# Side-chain swaps in an antibody Fv against a DUF4406 protein

The target is a DUF4406 domain-containing protein from Erysipelotrichales.

Target sequence: MKVYISQPYAFKSDEEIVKVREDIIKQLHAYLKDVEVLDSVIQKEQTFGLKQLSQSILVLSDADAIIFAPGWEKSRGCRIEHTIAEEFHIPIINLQKKD

Starting Fv, numbered sequentially along each chain: VH: EVQLVQSGAEVKKPGSSVKVSCKASGYIFDDYSMSWVRQAPGQGLEWMGEIMIARGRAYYAQKFQGRVTITADESTSTAYMELSSLRSEDTAVYYCARAERSPSRYFAYWGQGTLVTVSS VL: NFMLTQPHSVSESPGKTVTISCTRSSGSIDDENVQWYQQRPGSAPTTVIYRGSKRPSGVPDRFSGSIDSSSNSASLTISGLKTEDEADYYCQSQANISLEVVFGGGTKLTVL

The predicted pose of the binder on its target:
């Protein structure tokens, strides 16, 4: 199962971004044994909001499922990715509601 | 006006495969996902898997992983479910069901069902 | 994954009210993630409740759904029972992490 992580980047250090991602990966592996987490497109140079989002959408297009990090509702990029998941029926994993 | 019309009943021998078709009409085919659900005689409903039509991508119940393949042909608005290595316990009515466009899957429209009988 | 447990059968007289329970074995029941289907003999299922309490167009308002967090269960309530309500009823949810769709075992409703 290929999983895409949608997380806010605005006003966050690289260390904060990585920590949120690693926490989510740890939880996924504790619950699902055959999980590949897709590499988020984090390009620090010559990449701006819409262009960065388009590269993230290309990565998302290869996902079997998507997971949204805490605070995603306040991020424009995450809200757009959430709309894509709804419109294209990409299943949404909810780690806050355990099975 | 939404209709899901499935292929006819089949009788199969153990070890063979079956491919059931589900032709959709009355809506934009790739706006929705299509699930497959089976029901053994006198038993309950069992979800097998789903295809996201616009993505051409399917995911499956763990129980059927490796035996089931779900596909779609957008040019004919038809979904397919193929189950291989058939056993007698695979005797069931197989339904296609349109998954609605919401975060959690629910099925507003169902095909009429296809009886697959597996016997020696 | 979790299981959805329903009573095997329920019965009640025409004009009365019946409640069919659906208890989730693990994880919290979620009113946005509970559906109910009616299946008459020889027919495909039809949706009578989705997202815990919503009715599709054409389903009478005597069908209602509810959630009880304290017992981790959902309920389908049918008031003003009619003989045409005699059917099998299934609850259904989708697992939040494994993403598998889970059906309850089904309840046979008999209208005496």
């Amino acid at each position: 199962m290929k999983v895409y992580i949608s997380q806010p980047y605005a006003f966050k250090s690289d260390e904060e971004i990585v920590k949120v991602r690693e926490d989510i990966i740890k939880q996924l592996h504790a619950y699902l044994k055959d999980v590949e987490v897709l590499d988020s497109v984090i390009q620090k140079e010559q990449t701006f909001g819409l262009k960065q989002l388009s590269q993230s959408i290309l990565v998302l297009s290869d996902a079997d499922a998507i997971i949204f990090a805490p605070g995603w509702e306040k991020s424009r990029g995450c809200r757009i990715e959430h709309t894509i998941a709804e419109e294209f029926h990409i299943p949404i994993i909810n780690l806050q509601k355990k099975d | 006006e939404v209709q899901l019309v499935q292929s006819g009943a089949e009788v199969k021998k153990p070890g063979s495969s079956v491919k059931v078709s589900c032709k959709a009409s009355g809506y934009i085919f790739d706006d929705y996902s299509m699930s497959w659900v089976r029901q053994a005689p006198g038993q309950g409903l069992e979800w097998m898997g789903e295809i996201m039509i616009a993505r051409g991508r399917a995911y499956y119940a763990q129980k059927f992983q490796g035996r089931v393949t779900i596909t779609a042909d957008e040019s004919t608005s038809t979904a397919y479910m193929e189950l291989s290595s058939l056993r007698s316990e695979d005797t069931a009515v197989y339904y296609c069901a349109r998954a609605e466009r919401s975060p959690s899957r629910y099925f507003a429209y169902w095909g009429q069902g296809t009886l697959v009988t597996v016997s020696s | 994954n979790f299981m959805l447990t329903q009573p095997h059968s329920v019965s009640e007289s025409p004009g009365k009210t019946v409640t069919i329970s659906c208890t989730r074995s693990s994880g919290s029941i979620d009113d946005e993630n509970v559906q109910w289907y009616q299946q008459r003999p020889g027919s495909a299922p039809t949706t009578v409740i989705y997202r815990g309490s919503k009715r599709p167009s054409g389903v009478p308002d005597r069908f209602s759904g509810s959630i009880d967090s304290s017992s981790n269960s959902a309920s389908l309530t049918i008031s003003g029972l009619k003989t045409e309500d005699e059917a099998d009823y299934y609850c259904q949810s989708q697992a939040n992490i494994s993403l598998e769709v889970v059906f309850g075992g089904g309840t046979k409703l008999t209208v005496l």

All structures and binding effects described here are computed predictions, not measurements.

## Heavy R57N with light G27H, S28W and D30W

Per the model, heavy R57N with light G27H, S28W and D30W probably impairs recognition of the target severely. In the starting template, heavy R57 in CDR-H2 forms salt bridges with target D62 and D64. In CDR-L1, light D30 pairs with target K97, while light G27 and S28 only graze the target's C-terminal tail.

The mutant cannot be placed reliably. Lost charge pairs and a crowded CDR-L1 are plausible causes, but no single swap can be blamed. The starting design remains the template.

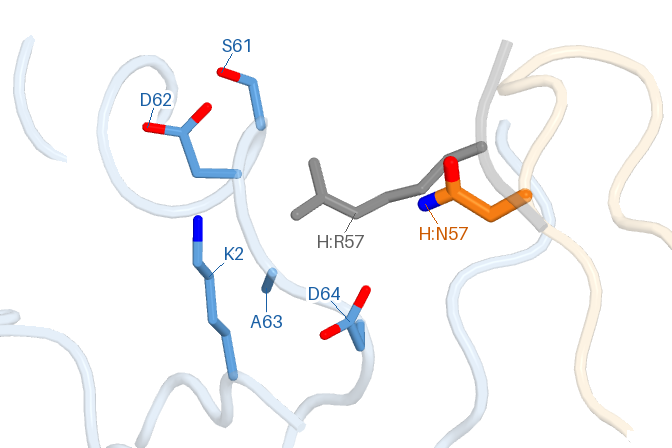
Heavy R57N is shown with the old side chain in gray, the new one in orange, and target K2 and S61 to D64 in blue. Throughout, dashed lines are the polar contacts of just the one model drawn; the discussion ignores those that don't recur across predictions.

## Heavy Y32W and R57F

Heavy Y32W with R57F gives a better predicted binder. In CDR-H1, the larger tryptophan rests against target H89, which the tyrosine only brushed. Heavy F57 gives up the arginine's salt bridges and lies against target M1 and D64, while heavy R55 takes over contact with target D62 and now sits near the like charge of target K2.

Aromatic packing may outweigh the lost charge pairs, though the two contributions cannot be separated. Both swaps enter the template.

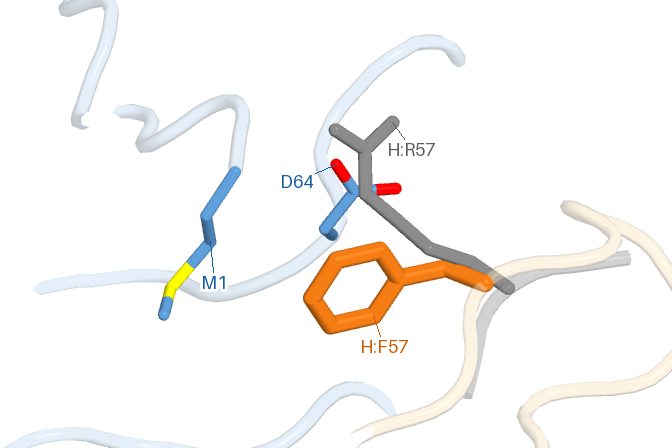
Heavy R57F is shown beside target M1 and D64, with the old binder laid onto the new pose.

## Light S26Y

The light S26Y mutant's predicted binding roughly parallels the template's. The CDR-L1 serine hydrogen-bonds to the backbone of target D99, whereas the tyrosine leans on target K98 and D99. Exchanging a polar bond for packing appears to be an even trade here, and the swap is not kept.

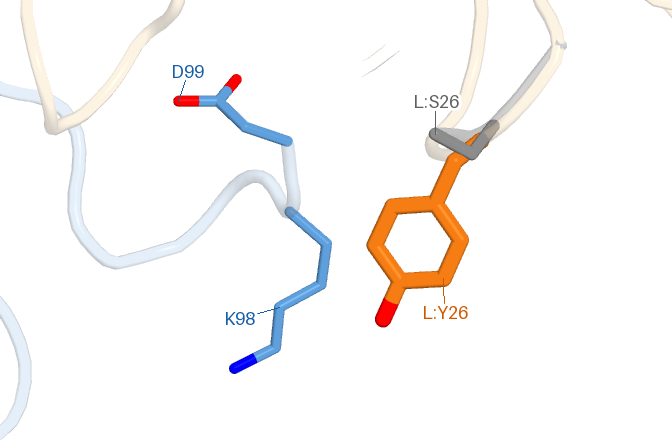
Light S26Y is shown with target K98 and D99.

## Light N96D

The computed effect of light N96D on binding is negative. Light N96 in CDR-L3 pairs backbone to backbone with target N94, lies against target N94 and K97, and hydrogen-bonds to target D99 through both backbone and side chain.

The mutant has no dependable pose. Aspartate lacks the amide's hydrogen-bond donor and would bring a negative charge beside target D99, a likely penalty in this arrangement. The template is unchanged.

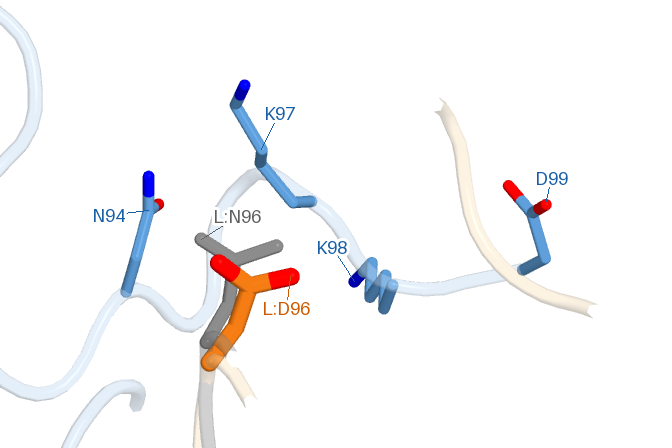
Light N96D is shown with target N94, K97, K98 and D99.

## Heavy W32Y and A99P

Heavy W32Y with A99P is predicted to be about neutral for binding. Returning to tyrosine loses the packing against target H89. In CDR-H3, heavy A99 hardly reaches that histidine, and proline makes no lasting contact. The contacts do not explain why the lost packing costs so little. Neither swap is kept.

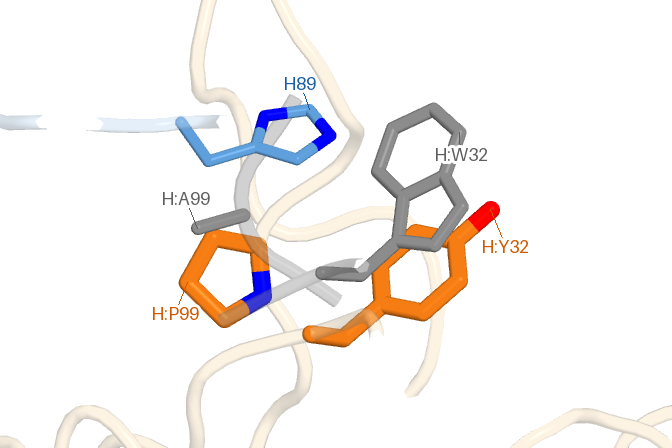
Heavy W32Y and A99P are shown with target H89.

## Heavy D31S with light N96H

Per the model, heavy D31S with light N96H probably impairs recognition of the target. Heavy S31 preserves the CDR-H1 backbone hydrogen bond to target H89. Light H96 retains the asparagine's backbone bonds and packing but not its side-chain bond to target D99, and light R24 loses its salt bridge to the same residue.

A poorer polar fit around target D99 may be responsible, despite some new packing there. The template stands.

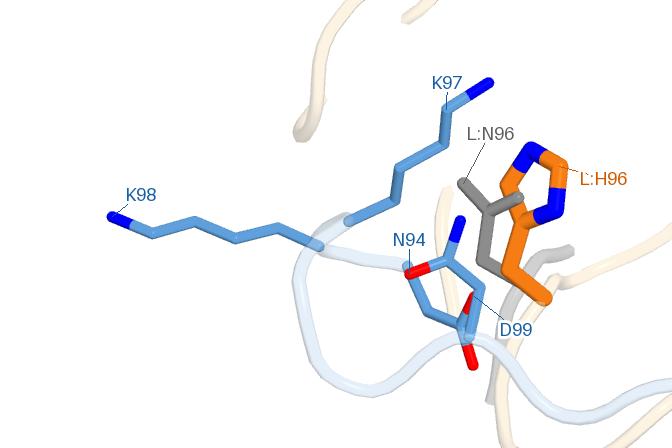
Light N96H is shown with target N94, K97, K98 and D99.

## Heavy R105G with light N96D

In predicted binding, the mutant with heavy R105G and light N96D underperforms the template. Glycine removes the CDR-H3 arginine's packing and hydrogen bond at target H89. The bond from heavy D31 to that histidine also goes, as does the salt bridge from heavy R101 to target E87.

Light D96 keeps its backbone bonds but puts like charge next to target D99. Either swap could account for the decline, and both are dropped.

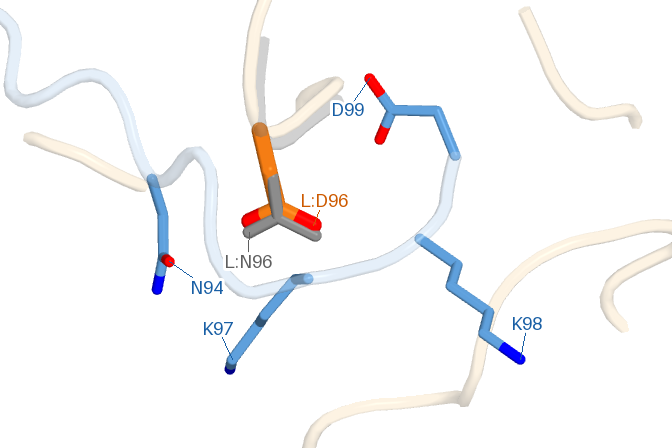
Light N96D is shown near target N94 and K97 to D99.

## Light D30F and N96R

The modelled effect of light D30F with N96R on binding is strongly negative. Phenylalanine cannot replace the salt bridge from light D30 to target K97. Arginine might seem a good partner for target D99, but it may be too long for the space light N96 fills. With no trustworthy pose, both explanations are tentative. The template stays as it is.

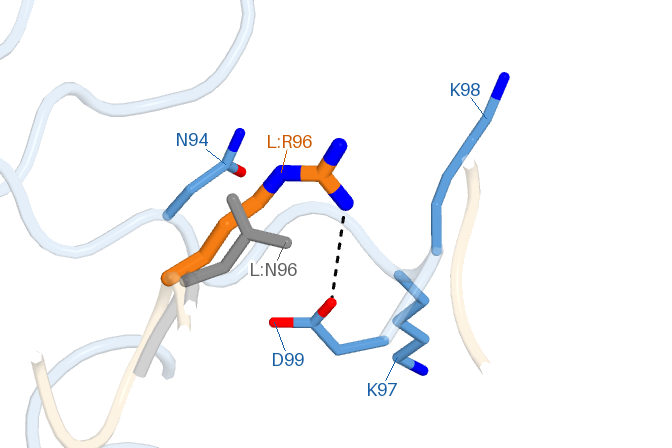
Light N96R is shown with target N94, K97, K98 and D99.

## Light I97T

Light I97T is predicted to be unfavorable for binding. The CDR-L3 isoleucine sits against target Y31 and L95. Threonine still touches both and even adds a hydrogen bond to target D99. This hydrophobic patch probably suits a smaller, polar side chain poorly, and the extra bond does not compensate. Light I97 stays in the template.

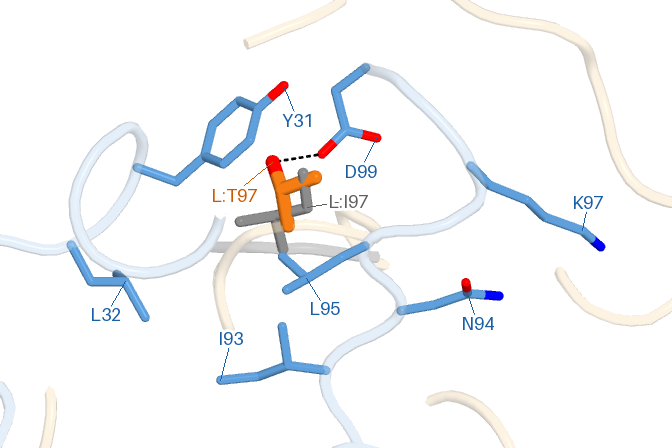
Light I97T is shown with target residues including Y31, L95 and D99.

## Light S98G

Per the model, light S98G probably impairs recognition of the target severely. The serine makes only glancing contact with target D99, so direct contacts do not explain the loss, and the mutant has no reliable pose. Glycine may loosen CDR-L3, which has to position light N96, I97 and L99. The swap is discarded.

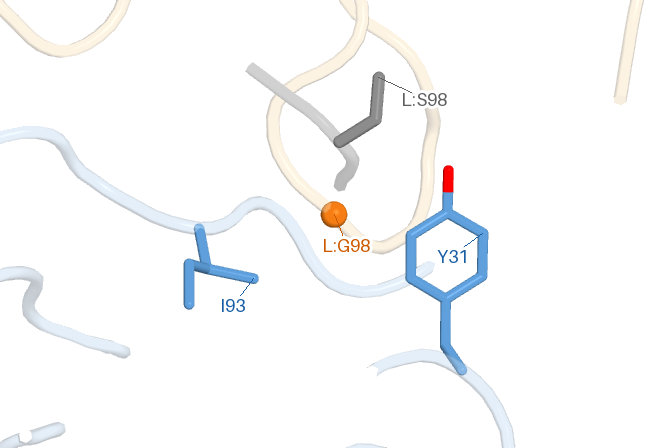
Light S98G is shown with target Y31 and I93.

## Heavy P103V

Heavy P103V yields a better binder in the prediction. The CDR-H3 proline only skims target E86, whereas valine settles against I92 in a target strand. Neighboring heavy S102 gains a hydrogen bond to the backbone of target A85, and heavy R55 gains a salt bridge to target D62, although heavy R101 lets go of target E87 and H89.

The benefit may come from the new packing, from releasing proline's backbone constraint, or from both. Heavy V103 joins the template.

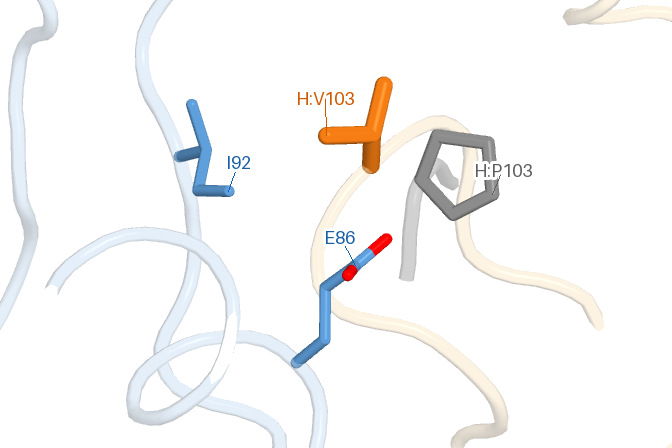
Heavy P103V is shown with target E86 and I92.

## Heavy W32Y, S102P and R105G with light I97F

The mutant combining heavy W32Y, S102P and R105G with light I97F underperforms the template in modelled binding. Heavy Y32 still meets target H89, but heavy G105 loses the arginine's contacts with target H89 and P91. Heavy P102, lacking both a hydroxyl and a backbone NH, forfeits hydrogen bonds to the backbone of target A85, I90 and I92.

The pose shifts, and light F97 reaches target Q27, L28 and I67. That wider contact may not repay the CDR-H3 losses. None of the swaps is kept.

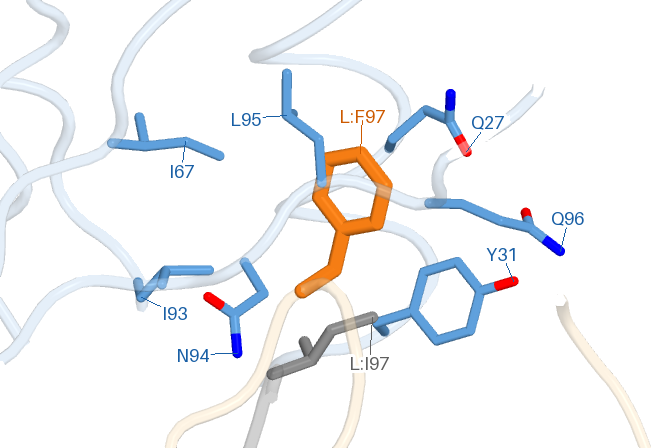
Light I97F is shown with target residues including Q27, Y31, I67 and L95.

## Heavy W32Y with light I97F

The expected effect of heavy W32Y with light I97F on binding is negative. Heavy Y32 maintains contact with target H89, and the pose again shifts. Light F97 keeps target Y31 and L95, trades target L32 and I93 for Q27, I67 and Q96, and moves its backbone bond from target D99 to N94.

Heavy R55 loses its salt bridge to target D62, and heavy R105 its bond to target H89. The shift may cost more than the ring gains, so the template is retained.

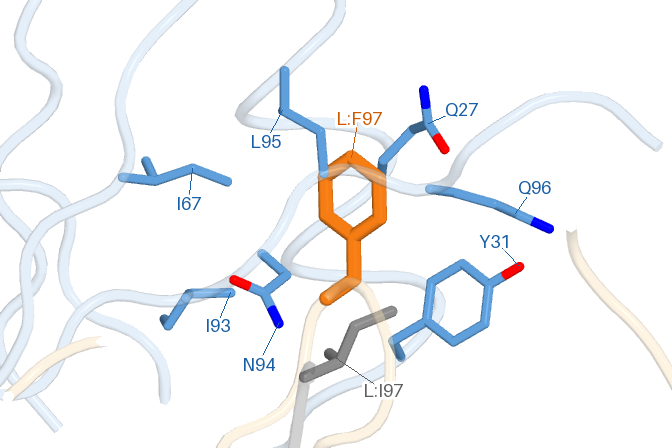
Light I97F is shown among target Q27, Y31, I67 and I93 to Q96.

## Heavy V103S with light N96D

Heavy V103S with light N96D is computed to be highly unfavorable for binding. Heavy S103 still touches target I92, though with less nonpolar surface than valine. Light D96 again replaces a side-chain hydrogen bond to target D99 with a close like charge. Repulsion and thinner packing may add up, and neither swap is adopted.

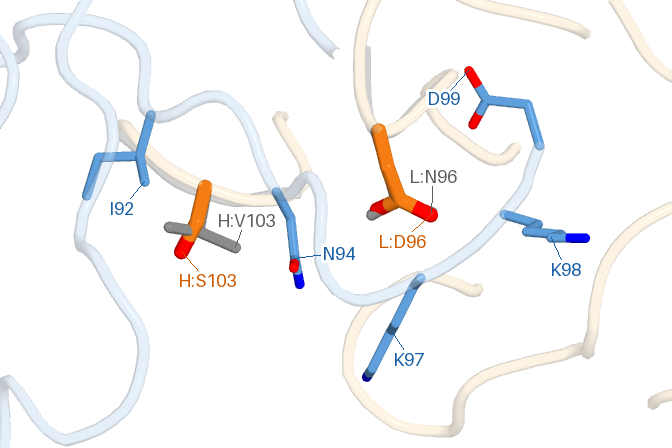
Light N96D and heavy V103S are shown with target I92, N94 and K97 to D99.

## Heavy A54L and V103S with light N96D and I97F

Per the model, heavy A54L and V103S with light N96D and I97F probably enhance recognition of the target. The pose shifts, with light F97 lying against target Q27, Y31, I67 and L95 and taking over the backbone pairing with target N94. Light D96 now rests on target Q96, clear of the charge on target D99. Heavy S103 keeps target I92 and hydrogen-bonds to target E86. Heavy L54 in CDR-H2, like the alanine before it, has no stable contact.

Three of these swaps appear in mutants that fare worse, so context seems decisive: the shift that accompanies phenylalanine plausibly relieves the aspartate's repulsion. No swap is isolated, and all four enter the template.

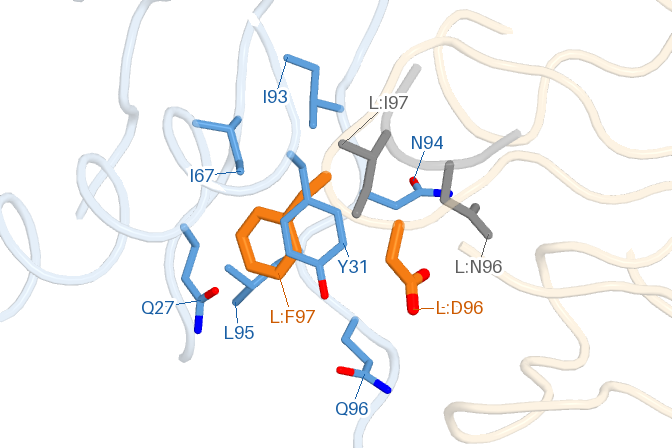
Light I97F and N96D are shown with target Q27, Y31, I67 and I93 to Q96.

## Heavy D31Q and M52F

Heavy D31Q with M52F makes a better predicted binder. Heavy Q31 restores the backbone hydrogen bond to target H89, which the aspartate only grazes in the shifted pose. In CDR-H2, heavy F52 concentrates on target P91, where methionine also touched target D64 and I90.

Elsewhere, heavy L54 now meets target F88, heavy R55 bonds to the backbone of target S61, and heavy S104 bonds to target N94. Aromatic rings pack well against proline, and the pair may seat the heavy loops more snugly. Both swaps are carried forward.

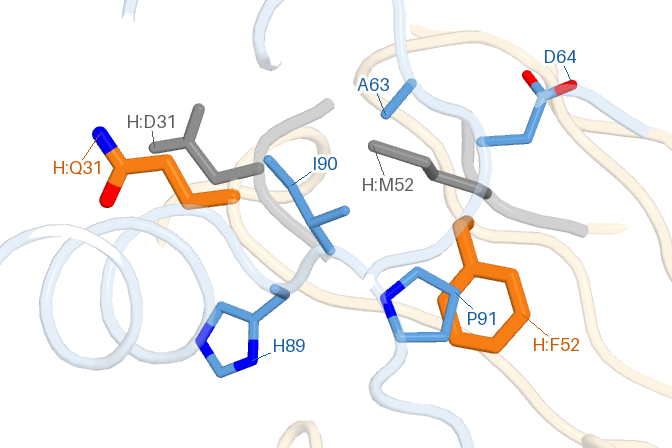
Heavy M52F and D31Q are shown with target A63, D64, H89, I90 and P91.

## Heavy F52M with light D96Y

Predicted binding for heavy F52M with light D96Y falls short of the template's. Methionine touches target I90 as well as P91, and tyrosine extends from target Q96 to N94 and L95. However, heavy L54 leaves target F88, heavy S104 loses its bond to target N94, and light F97 loses target Q96. Broader contact at the swapped sites seems to come at their neighbors' expense, and neither swap is kept.

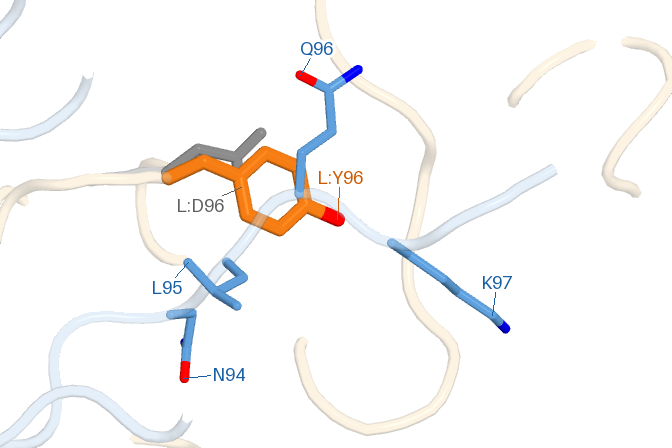
Light D96Y is shown with target N94, L95, Q96 and K97.

## The final design

The best design carries heavy D31Q, Y32W, M52F, A54L, R57F and P103S with light N96D and I97F. It is predicted to bind far better than the start, and its interface is modelled with confidence.

Final sequence: VH: EVQLVQSGAEVKKPGSSVKVSCKASGYIFDQWSMSWVRQAPGQGLEWMGEIFILRGFAYYAQKFQGRVTITADESTSTAYMELSSLRSEDTAVYYCARAERSSSRYFAYWGQGTLVTVSS VL: NFMLTQPHSVSESPGKTVTISCTRSSGSIDDENVQWYQQRPGSAPTTVIYRGSKRPSGVPDRFSGSIDSSSNSASLTISGLKTEDEADYYCQSQADFSLEVVFGGGTKLTVL

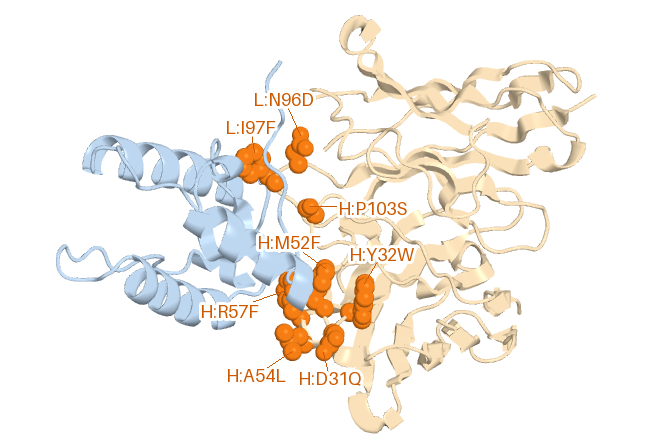
The final complex is shown with the target in pale blue, the binder in pale orange, and side chains that differ from the start as orange spheres.

## What this target wants from a binder

The predictions favor aromatic and other hydrophobic side chains across CDR-H1 and CDR-H2: heavy W32 on target H89, heavy F52 on target P91, heavy L54 on target F88, and heavy F57 and Y59 on target M1. Most were introduced alongside other swaps, so their individual worth is uncertain.

Polar anchors complete the heavy side. Heavy R55 and R101 pair with target D64 and E86, respectively, and heavy R55 also bonds to the target backbone from S61 to A63. Small hydrogen-bonding residues at heavy 102 to 104 fit along target A85, E86, I90, I92 and N94.

On the light side, the models favor a hydrophobic residue at 97 against target Y31 and L95, serine at 98, and leucine at 99 against target P91 and I93. Light 96 and 97 are best chosen together: asparagine goes with isoleucine in the original pose, and aspartate with phenylalanine in the shifted one, where heavy L54 and S103 accompany them.

The predictions argue against threonine at light 97, glycine at light 98, and an acidic side chain next to target D99. With less certainty, they also disfavor bulky aromatics at light 30, proline at heavy 102 and glycine at heavy 105. Extra contact at one position is worth pursuing only if the rest of the modelled interface can accommodate it.